The target was the phosphopantetheine attachment site from Amycolatopsis: MSEKTAVTPAELRAFVVDHVARTTGLPAGEVDPAQPISALGVDSVHAIDLVVACERFLGRPVPDDLLWRALSIDAMVEQLTGGQG

The starting antibody Fv, with heavy chain (HC) and light chain (LC) each numbered sequentially: VH: QVQLVQSGAEVKKPGSSVKVSCKASGGSFDDLLIGWVRQAPGQGLEWMGVILLARQLADYPQRFQGRVTITADESTATAYMELRSLRSDDTAVYYCARIARGDRHHHGLDYWGQGTLVTVSS VL: DIQMTQSPSSLSASVGDRVTITCRASDMGIKSPNWYQHKPGEAPKLLIYSTSNLHTGVPSRFSGSGSGTDFTLTINNLQPEDFATYYCQQIGIASWSFGGGTKVEIK

Predicted structure:
């Protein structure tokens, strides 16, 4: 995976929504980014896969315990981007 | 194909700890997810936790928080499960298993180690 | 934590029979359990993943079904090698659980 320039919160949100939709089988429009990811059917293995996918997309490491503390896609995006575009 | 080889049986006293190893071969270390499961005599299977070996990203059920540590050695493709403050009801066969991965596929435990008997007695 | 309740805890059947094992989840969220076969002295083996999909090499006489909180494993045309204990498993965020197991004994 090539290095990436700075990723905006909107770009990361779209990536995460798409990843969750593909791995859970939900339509992308039904992935509510404000809901806890557990309510969307994401399990521990999906969460680990999502961490790896986010690192590749961002081109940098993410905190090891992110998904165990971050309960929604919106919260993940905020934590990983600091809310800055 | 992935193969998982575990360390040998152990006899322990209450209050001590045990560290079981699980060496993986035949797969990519970068994507290797290892789960740990135990079975006490006459009991069912019990989940103990998971690790992504390459990241040493581990998680445990609440009942094992504070007693279990799952780690990995990248150079040997080996996962370790350490259970501390052993009690007699920790006597069990301990298994490691690979968690299958994929976008819309199962996360079943598709390759298992041979098991490690840990006996805790005074 | 999600609890998976299996029934029956044991059953006796003859070669050729059809047996059905059930597994019920304690909560209404999305569930997609896996099923395992476990024989004494051997490691468990994955049979069914994601409710109804046969794992590679598993005979087609095994099938899984269910939705909501109720799931079944069915063994058609029971064979002598099917004598084992069967477990369902659900994996969730921060919670993984196995059912209590169903021992299938051949008469």

Every structure and every effect on binding described here came from computation, not from experiment.

Trial 1 combined HC R101K, HC H106P and LC I93L, and once they were introduced, the predicted interaction with the target strengthened. In CDR-H3, HC K101 kept the arginine's salt bridge to target D49. HC H106 had made no steady contact, whereas the compact proline ring lay against target V45, H46 and D49, and its backbone hydrogen-bonded to H46. In CDR-L3, LC I93 had rested on target S38, V42 and D43; the leucine instead made a backbone-to-backbone hydrogen bond with D43. The pose shifted, and HC H107 lost its hold on target D43, V45 and H46. The proline's new contacts were a plausible source of the gain, but no substitution could be credited alone. All three were carried forward as the template, the best design so far.

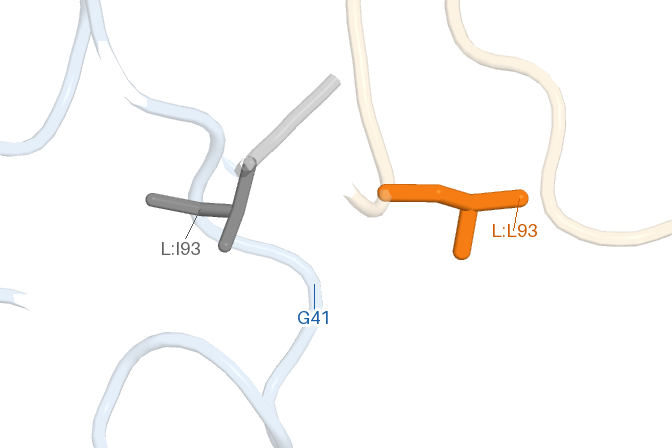
LC I93L near target G41, with the old binder laid onto the new pose, the old side chain in gray, the new one in orange and the target residue in blue. Here and below, any dashes link polar atoms that lie close in one sampled model; the text counts only contacts that most of the models share.

Trial 2 tested HC L33F, which, set against the template, was a stronger predicted binder. The CDR-H1 leucine had touched only target I48, while the phenylalanine reached both V45 and I48. These nonpolar residues lie about a turn apart on a target helix, and a broad, flat ring probably covered them better. The pose moved again: HC Y60 and Q65 met target L67 and the HC R104 backbone bonded to target H46, while HC W47 and V50 left target V45 and HC D31 lost a salt bridge to target R56. HC F33 joined the template.

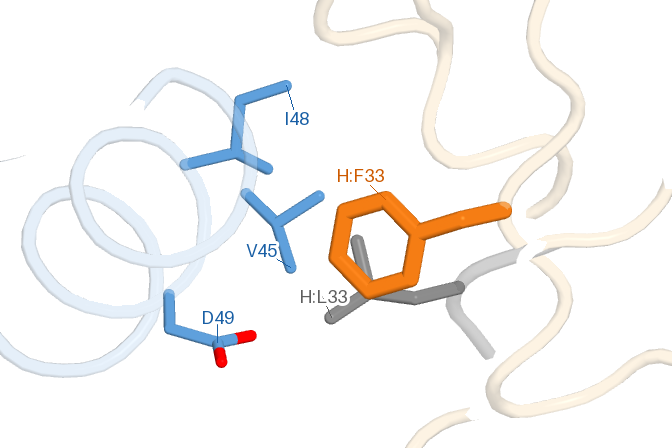
HC L33F with target V45, I48 and D49.

Trial 3 made HC L52Y, LC K31I and LC G92Y, and in predicted binding the variant was severely impaired. In the template, HC L52 of CDR-H2 sat against target I48, LC K31 of CDR-L1 grazed target T24, and LC G92 of CDR-L3 lay at the edge of target G41 and D43. The variant could not be placed on the target with confidence, so there were no new contacts to read. The bulky tyrosines might have crowded the interface, but the cause remained open. The template was unchanged.

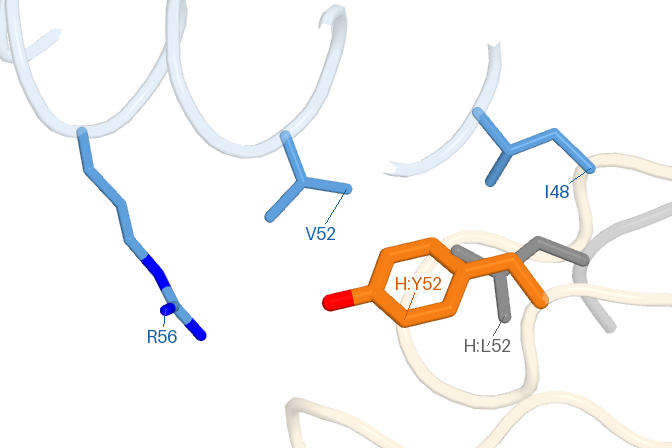
HC L52Y with target I48, V52 and R56.

Trial 4 introduced HC F33W, HC L57N and HC I99V, for which the model returned much poorer binding. The tryptophan kept target V45 and I48 and extended to D49, and HC V99 in CDR-H3 still met V45. In CDR-H2, HC L57 had spanned target I48, V51 and D64, but the polar asparagine retained only I48. The pose shifted, and HC L52 came away from I48. Thinner nonpolar cover over the helix was a reasonable explanation, although the larger ring could also have displaced its neighbors. None of the three was kept.

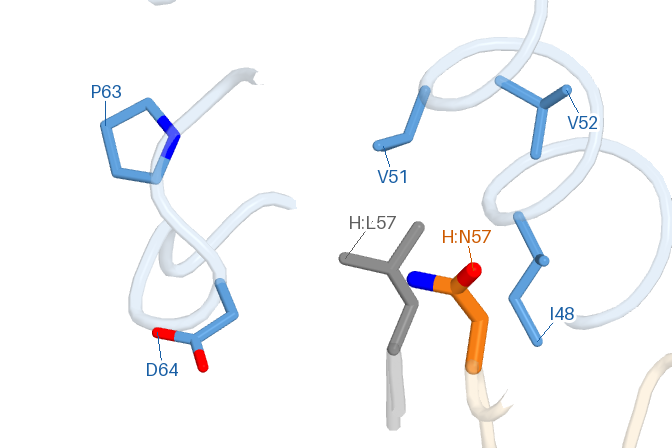
HC L57N with target I48, V51, V52, P63 and D64.

Trial 5 tested HC H107P, which, per the model, probably left recognition of the target intact. This CDR-H3 histidine had no steady partner in the template, and the proline settled against target D43 and V45. HC D103 gained a salt bridge to target R22, but the HC R104 bond to target H46 was lost, as were the contacts of HC Y60 and Q65 with target L67. The gains and losses may have cancelled, and the template kept its histidine.

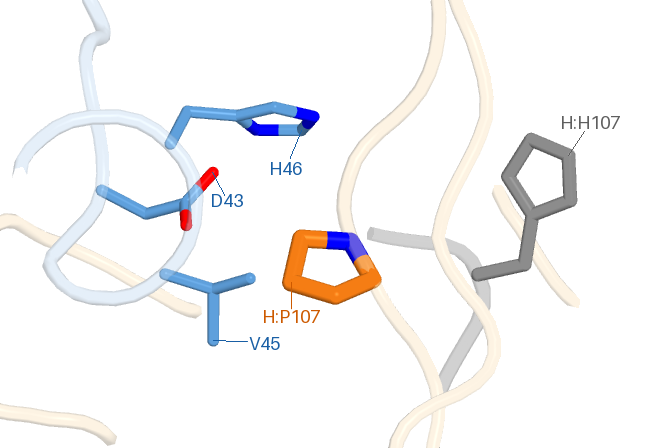
HC H107P with target D43, V45 and H46, the old binder laid onto the new pose.

Trial 6 combined HC L52F, HC Q56D and LC K31L, and with these in place the predicted interaction weakened sharply. HC F52 kept target I48 and added V52. HC Q56 had brushed target D64 and LC K31 had brushed target T24, and neither replacement made a steady contact. The aspartate put negative charge in a loop facing target E55 and D64, where repulsion was possible, though no such contact appeared. This trial and trial 3 both paired an aromatic at HC 52 with loss of LC K31, so neither change could be singled out. The template stayed as it was.

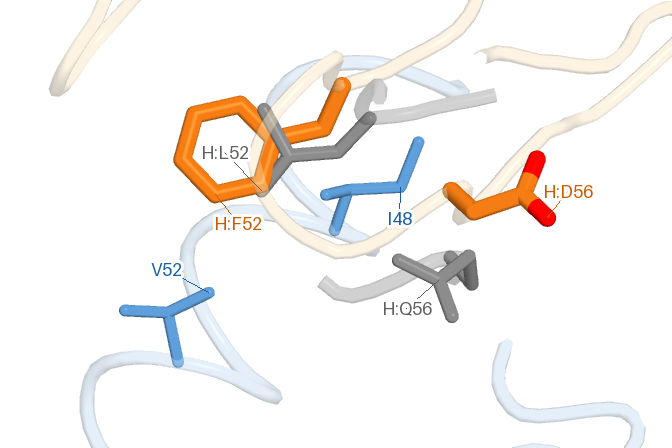
HC L52F and HC Q56D with target I48 and V52.

Trial 7 tested LC G92Y alone, and the variant was a weaker predicted binder than the template. The glycine had lain lightly against target G41 and D43, whereas the tyrosine found no steady partner, and HC R104 lost its bond to target H46. Glycine allows close approach and backbone angles that other residues adopt less easily, which may have suited CDR-L3 here. The loss was smaller than in trial 3, suggesting that the other substitutions there had added to the damage. The glycine stayed.

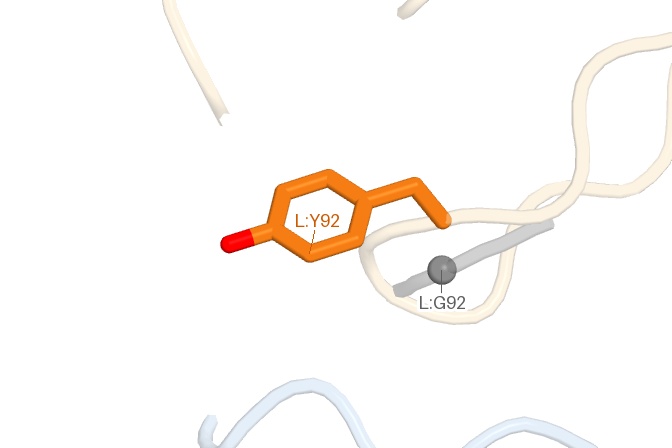
LC G92Y, with no target residue close enough to be drawn.

Trial 8 made HC A58L, and binding-wise the variant was predicted to be impaired. The CDR-H2 alanine had only skimmed target I48 and L67. The leucine still skimmed I48 but no longer L67, and HC Q65 also lost L67. The larger side chain thus added no useful packing, though such small changes in contact did not fully explain the decline. The template retained alanine.

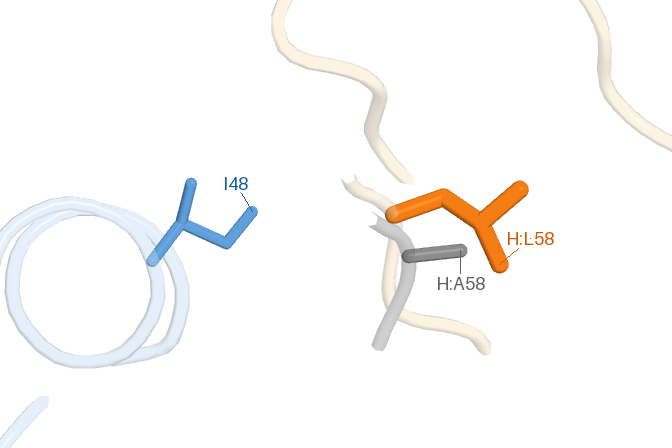
HC A58L with target I48.

Trial 9 brought together HC D59N, HC K101E and LC L93I, and the model's output was greatly reduced binding. HC D59 in CDR-H2 had hydrogen-bonded to target S44 and formed a salt bridge with target R69; the neutral asparagine made neither, and only rested against target S44 and W68. HC E101 replaced the salt bridge to target D49 with a close approach of like charges. LC 93, which by then touched target G41 as leucine, spread over I37, S38, V42, D43 and A47 as isoleucine. In the shifted pose, HC L57 also left target V51. The lost polar pairings probably outweighed the broader packing, and all three substitutions were dropped.

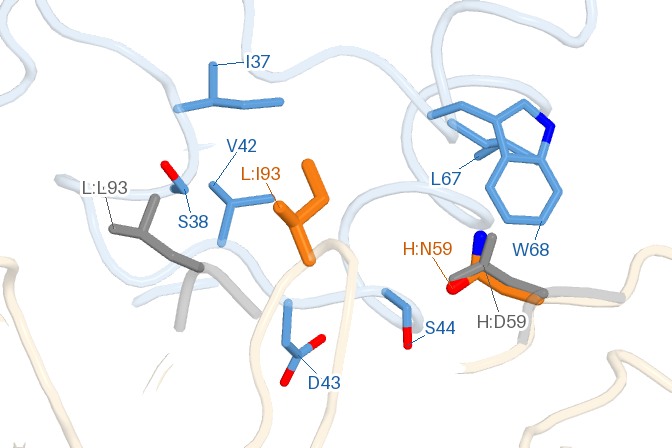
LC L93I and HC D59N with target I37, S38, V42, D43, S44, L67 and W68, the old binder laid onto the new pose.

Trial 10 tested HC F33I, which, according to the model, badly impaired recognition of the target. The phenylalanine had covered target V45 and I48, and with isoleucine no reliable binding arrangement emerged. Hydrophobicity alone was evidently insufficient. Isoleucine is shorter and branches next to the backbone, so it may have been unable to fill the space the ring occupied. HC F33 remained.

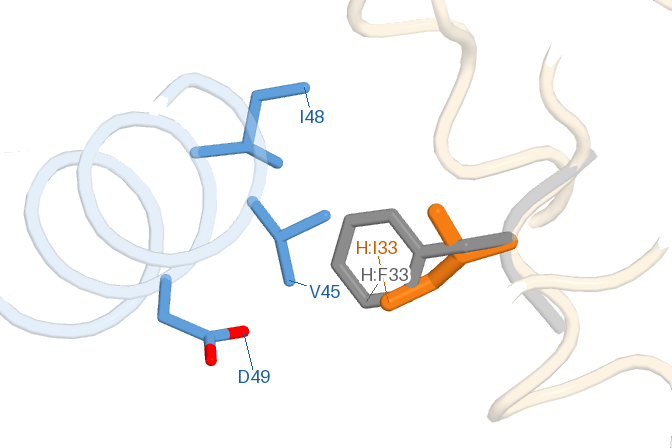
HC F33I with target V45, I48 and D49, the variant laid onto the earlier design's pose.

Trial 11 tested HC K101E alone, and once it was introduced, the predicted interaction weakened. The lysine had formed a salt bridge with target D49, while the glutamate made no steady contact. HC F33 reached D49 instead, but a ring could not replace the charge pairing. Together with the bridge made by the original arginine, this suggested a preference for positive charge opposite D49. The decline was milder than in trial 9, so charge reversal probably explained only part of that result. The lysine was kept.

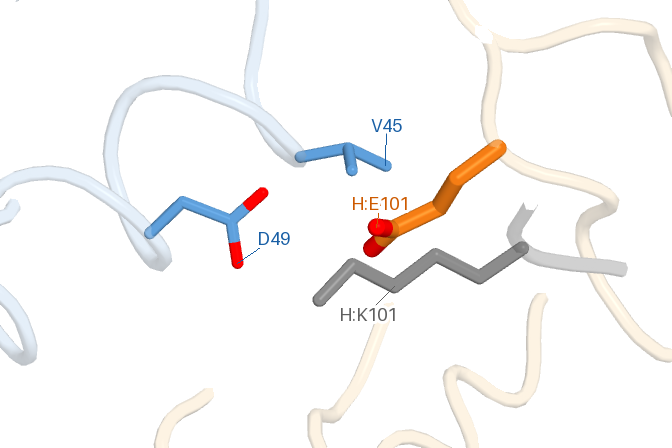
HC K101E with target V45 and D49.

Trial 12 tested LC A94H, which, set against the template, was a stronger predicted binder. The CDR-L3 alanine had only grazed target R69. The histidine lay against target L67 and W68, and its backbone hydrogen-bonded to target S44. As the pose shifted, LC G92 gained a backbone-to-backbone bond with S44, HC R55 reached target V52 and HC P106 reached target D43. The imidazole ring probably supplied packing that a methyl group could not, helping to seat the loop on S44. HC D59 lost its bridge to target R69, and HC Y60 and Q65 left L67, so those contacts appeared dispensable. LC H94 entered the template.

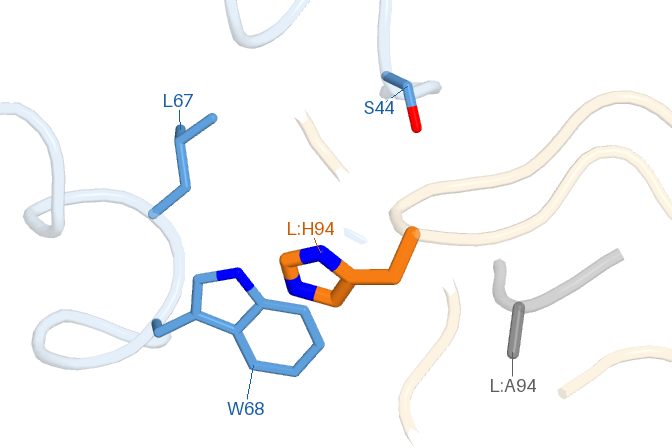
LC A94H with target S44, L67 and W68, the old binder laid onto the new pose.

Trial 13 made the reversion HC F33L, and in predicted binding the variant was impaired. In this template the phenylalanine spanned target V45, I48 and D49, but the leucine held only V45. HC R55 lost target V52, and a new hydrogen bond from LC W96 to target S44 did not make up the difference. As in trial 2, the ring's wider coverage seemed to matter, and it was retained.

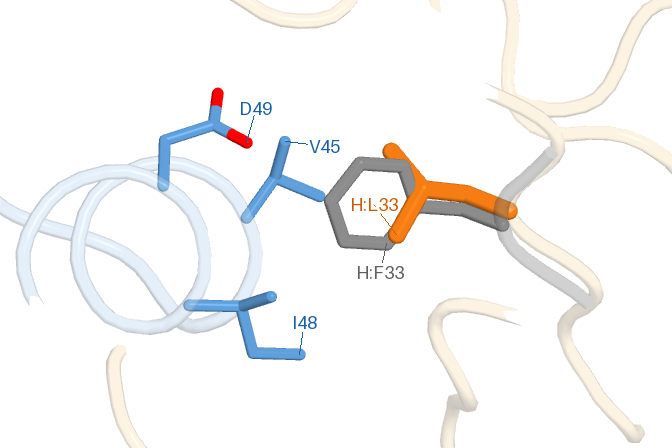
HC F33L with target V45, I48 and D49.

Trial 14 combined HC F33I, HC L57N and HC A58L, for which the model gave far weaker binding. In the template, HC F33 covered target V45, I48 and D49, HC L57 met I48, V51 and D64, and HC A58 skimmed I48. No trustworthy pose was found for the variant. All three substitutions altered the surroundings of I48, but HC F33I alone had had the same effect in trial 10, so little could be learned about the other two. The template was unchanged.

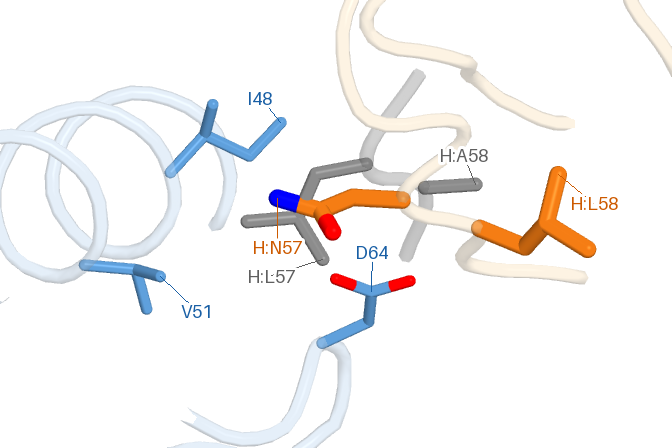
HC L57N and HC A58L with target I48, V51 and D64.

Trial 15 introduced HC S28N, HC I99V and HC R104G, which, per the model, probably left recognition of the target about the same. HC 28 in CDR-H1 had no steady contact either way. The shorter HC V99 only grazed target V45, where isoleucine had rested against it, and HC G104 lost the backbone bond to target H46. In possible compensation, HC H105 hydrogen-bonded to H46 and to the backbone of target T23, and HC P106 met H46. The tolerance of valine here hinted that HC I99V was not the main problem in trial 4. None of the three was adopted.

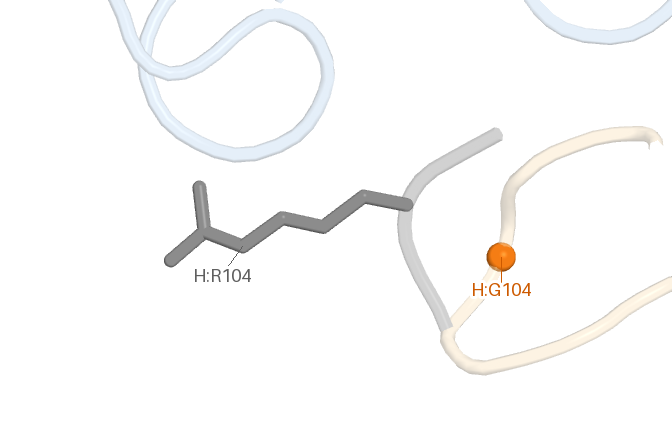
HC R104G, the old binder laid onto the new pose, with no target residue close enough to be drawn.

The best design overall was that of trial 12, carrying HC L33F, HC R101K, HC H106P, LC I93L and LC A94H. Its interface was modelled with confidence, and its predicted binding was far better than that of the starting design.

Its sequence was: VH: QVQLVQSGAEVKKPGSSVKVSCKASGGSFDDLFIGWVRQAPGQGLEWMGVILLARQLADYPQRFQGRVTITADESTATAYMELRSLRSDDTAVYYCARIAKGDRHPHGLDYWGQGTLVTVSS VL: DIQMTQSPSSLSASVGDRVTITCRASDMGIKSPNWYQHKPGEAPKLLIYSTSNLHTGVPSRFSGSGSGTDFTLTINNLQPEDFATYYCQQIGLHSWSFGGGTKVEIK

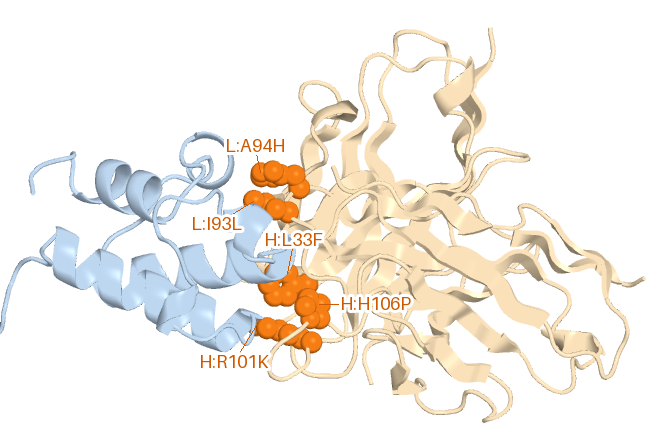
The whole final complex, with the target in pale blue, the binder in pale orange and the side chains that differ from the start as orange spheres.

The predictions favored a binder that covered the nonpolar helix face at target V45, I48 and V51 and met the acidic residues around it with positive charge. The clearest preferences, each tested alone, were phenylalanine at HC 33 over V45 and I48, a basic residue at HC 101 opposite D49, histidine at LC 94 against L67 and W68, glycine at LC 92 beside S44, and a small residue at HC 58. Support was less direct for leucines at HC 52 and 57 on the helix, proline at HC 106 against D43 and V45, leucine at LC 93 against I37, S38 and D43, and aspartate at HC 59 bonding to S44 and W68. HC R55, bridging target E55 and D64, was never varied.

The predictions disfavored leucine and especially isoleucine at HC 33, negative charge at HC 101, and added bulk at LC 92 or HC 58. Aromatics at HC 52, nonpolar residues at LC 31, tryptophan at HC 33, aspartate at HC 56 and asparagine at HC 57 or 59 appeared only in combinations that fared poorly, so they warranted caution rather than exclusion. HC 28, 99, 104 and 107 tolerated the replacements in trials 5 and 15 without predicted gain, a reminder that new contacts did not always mean better modelled binding.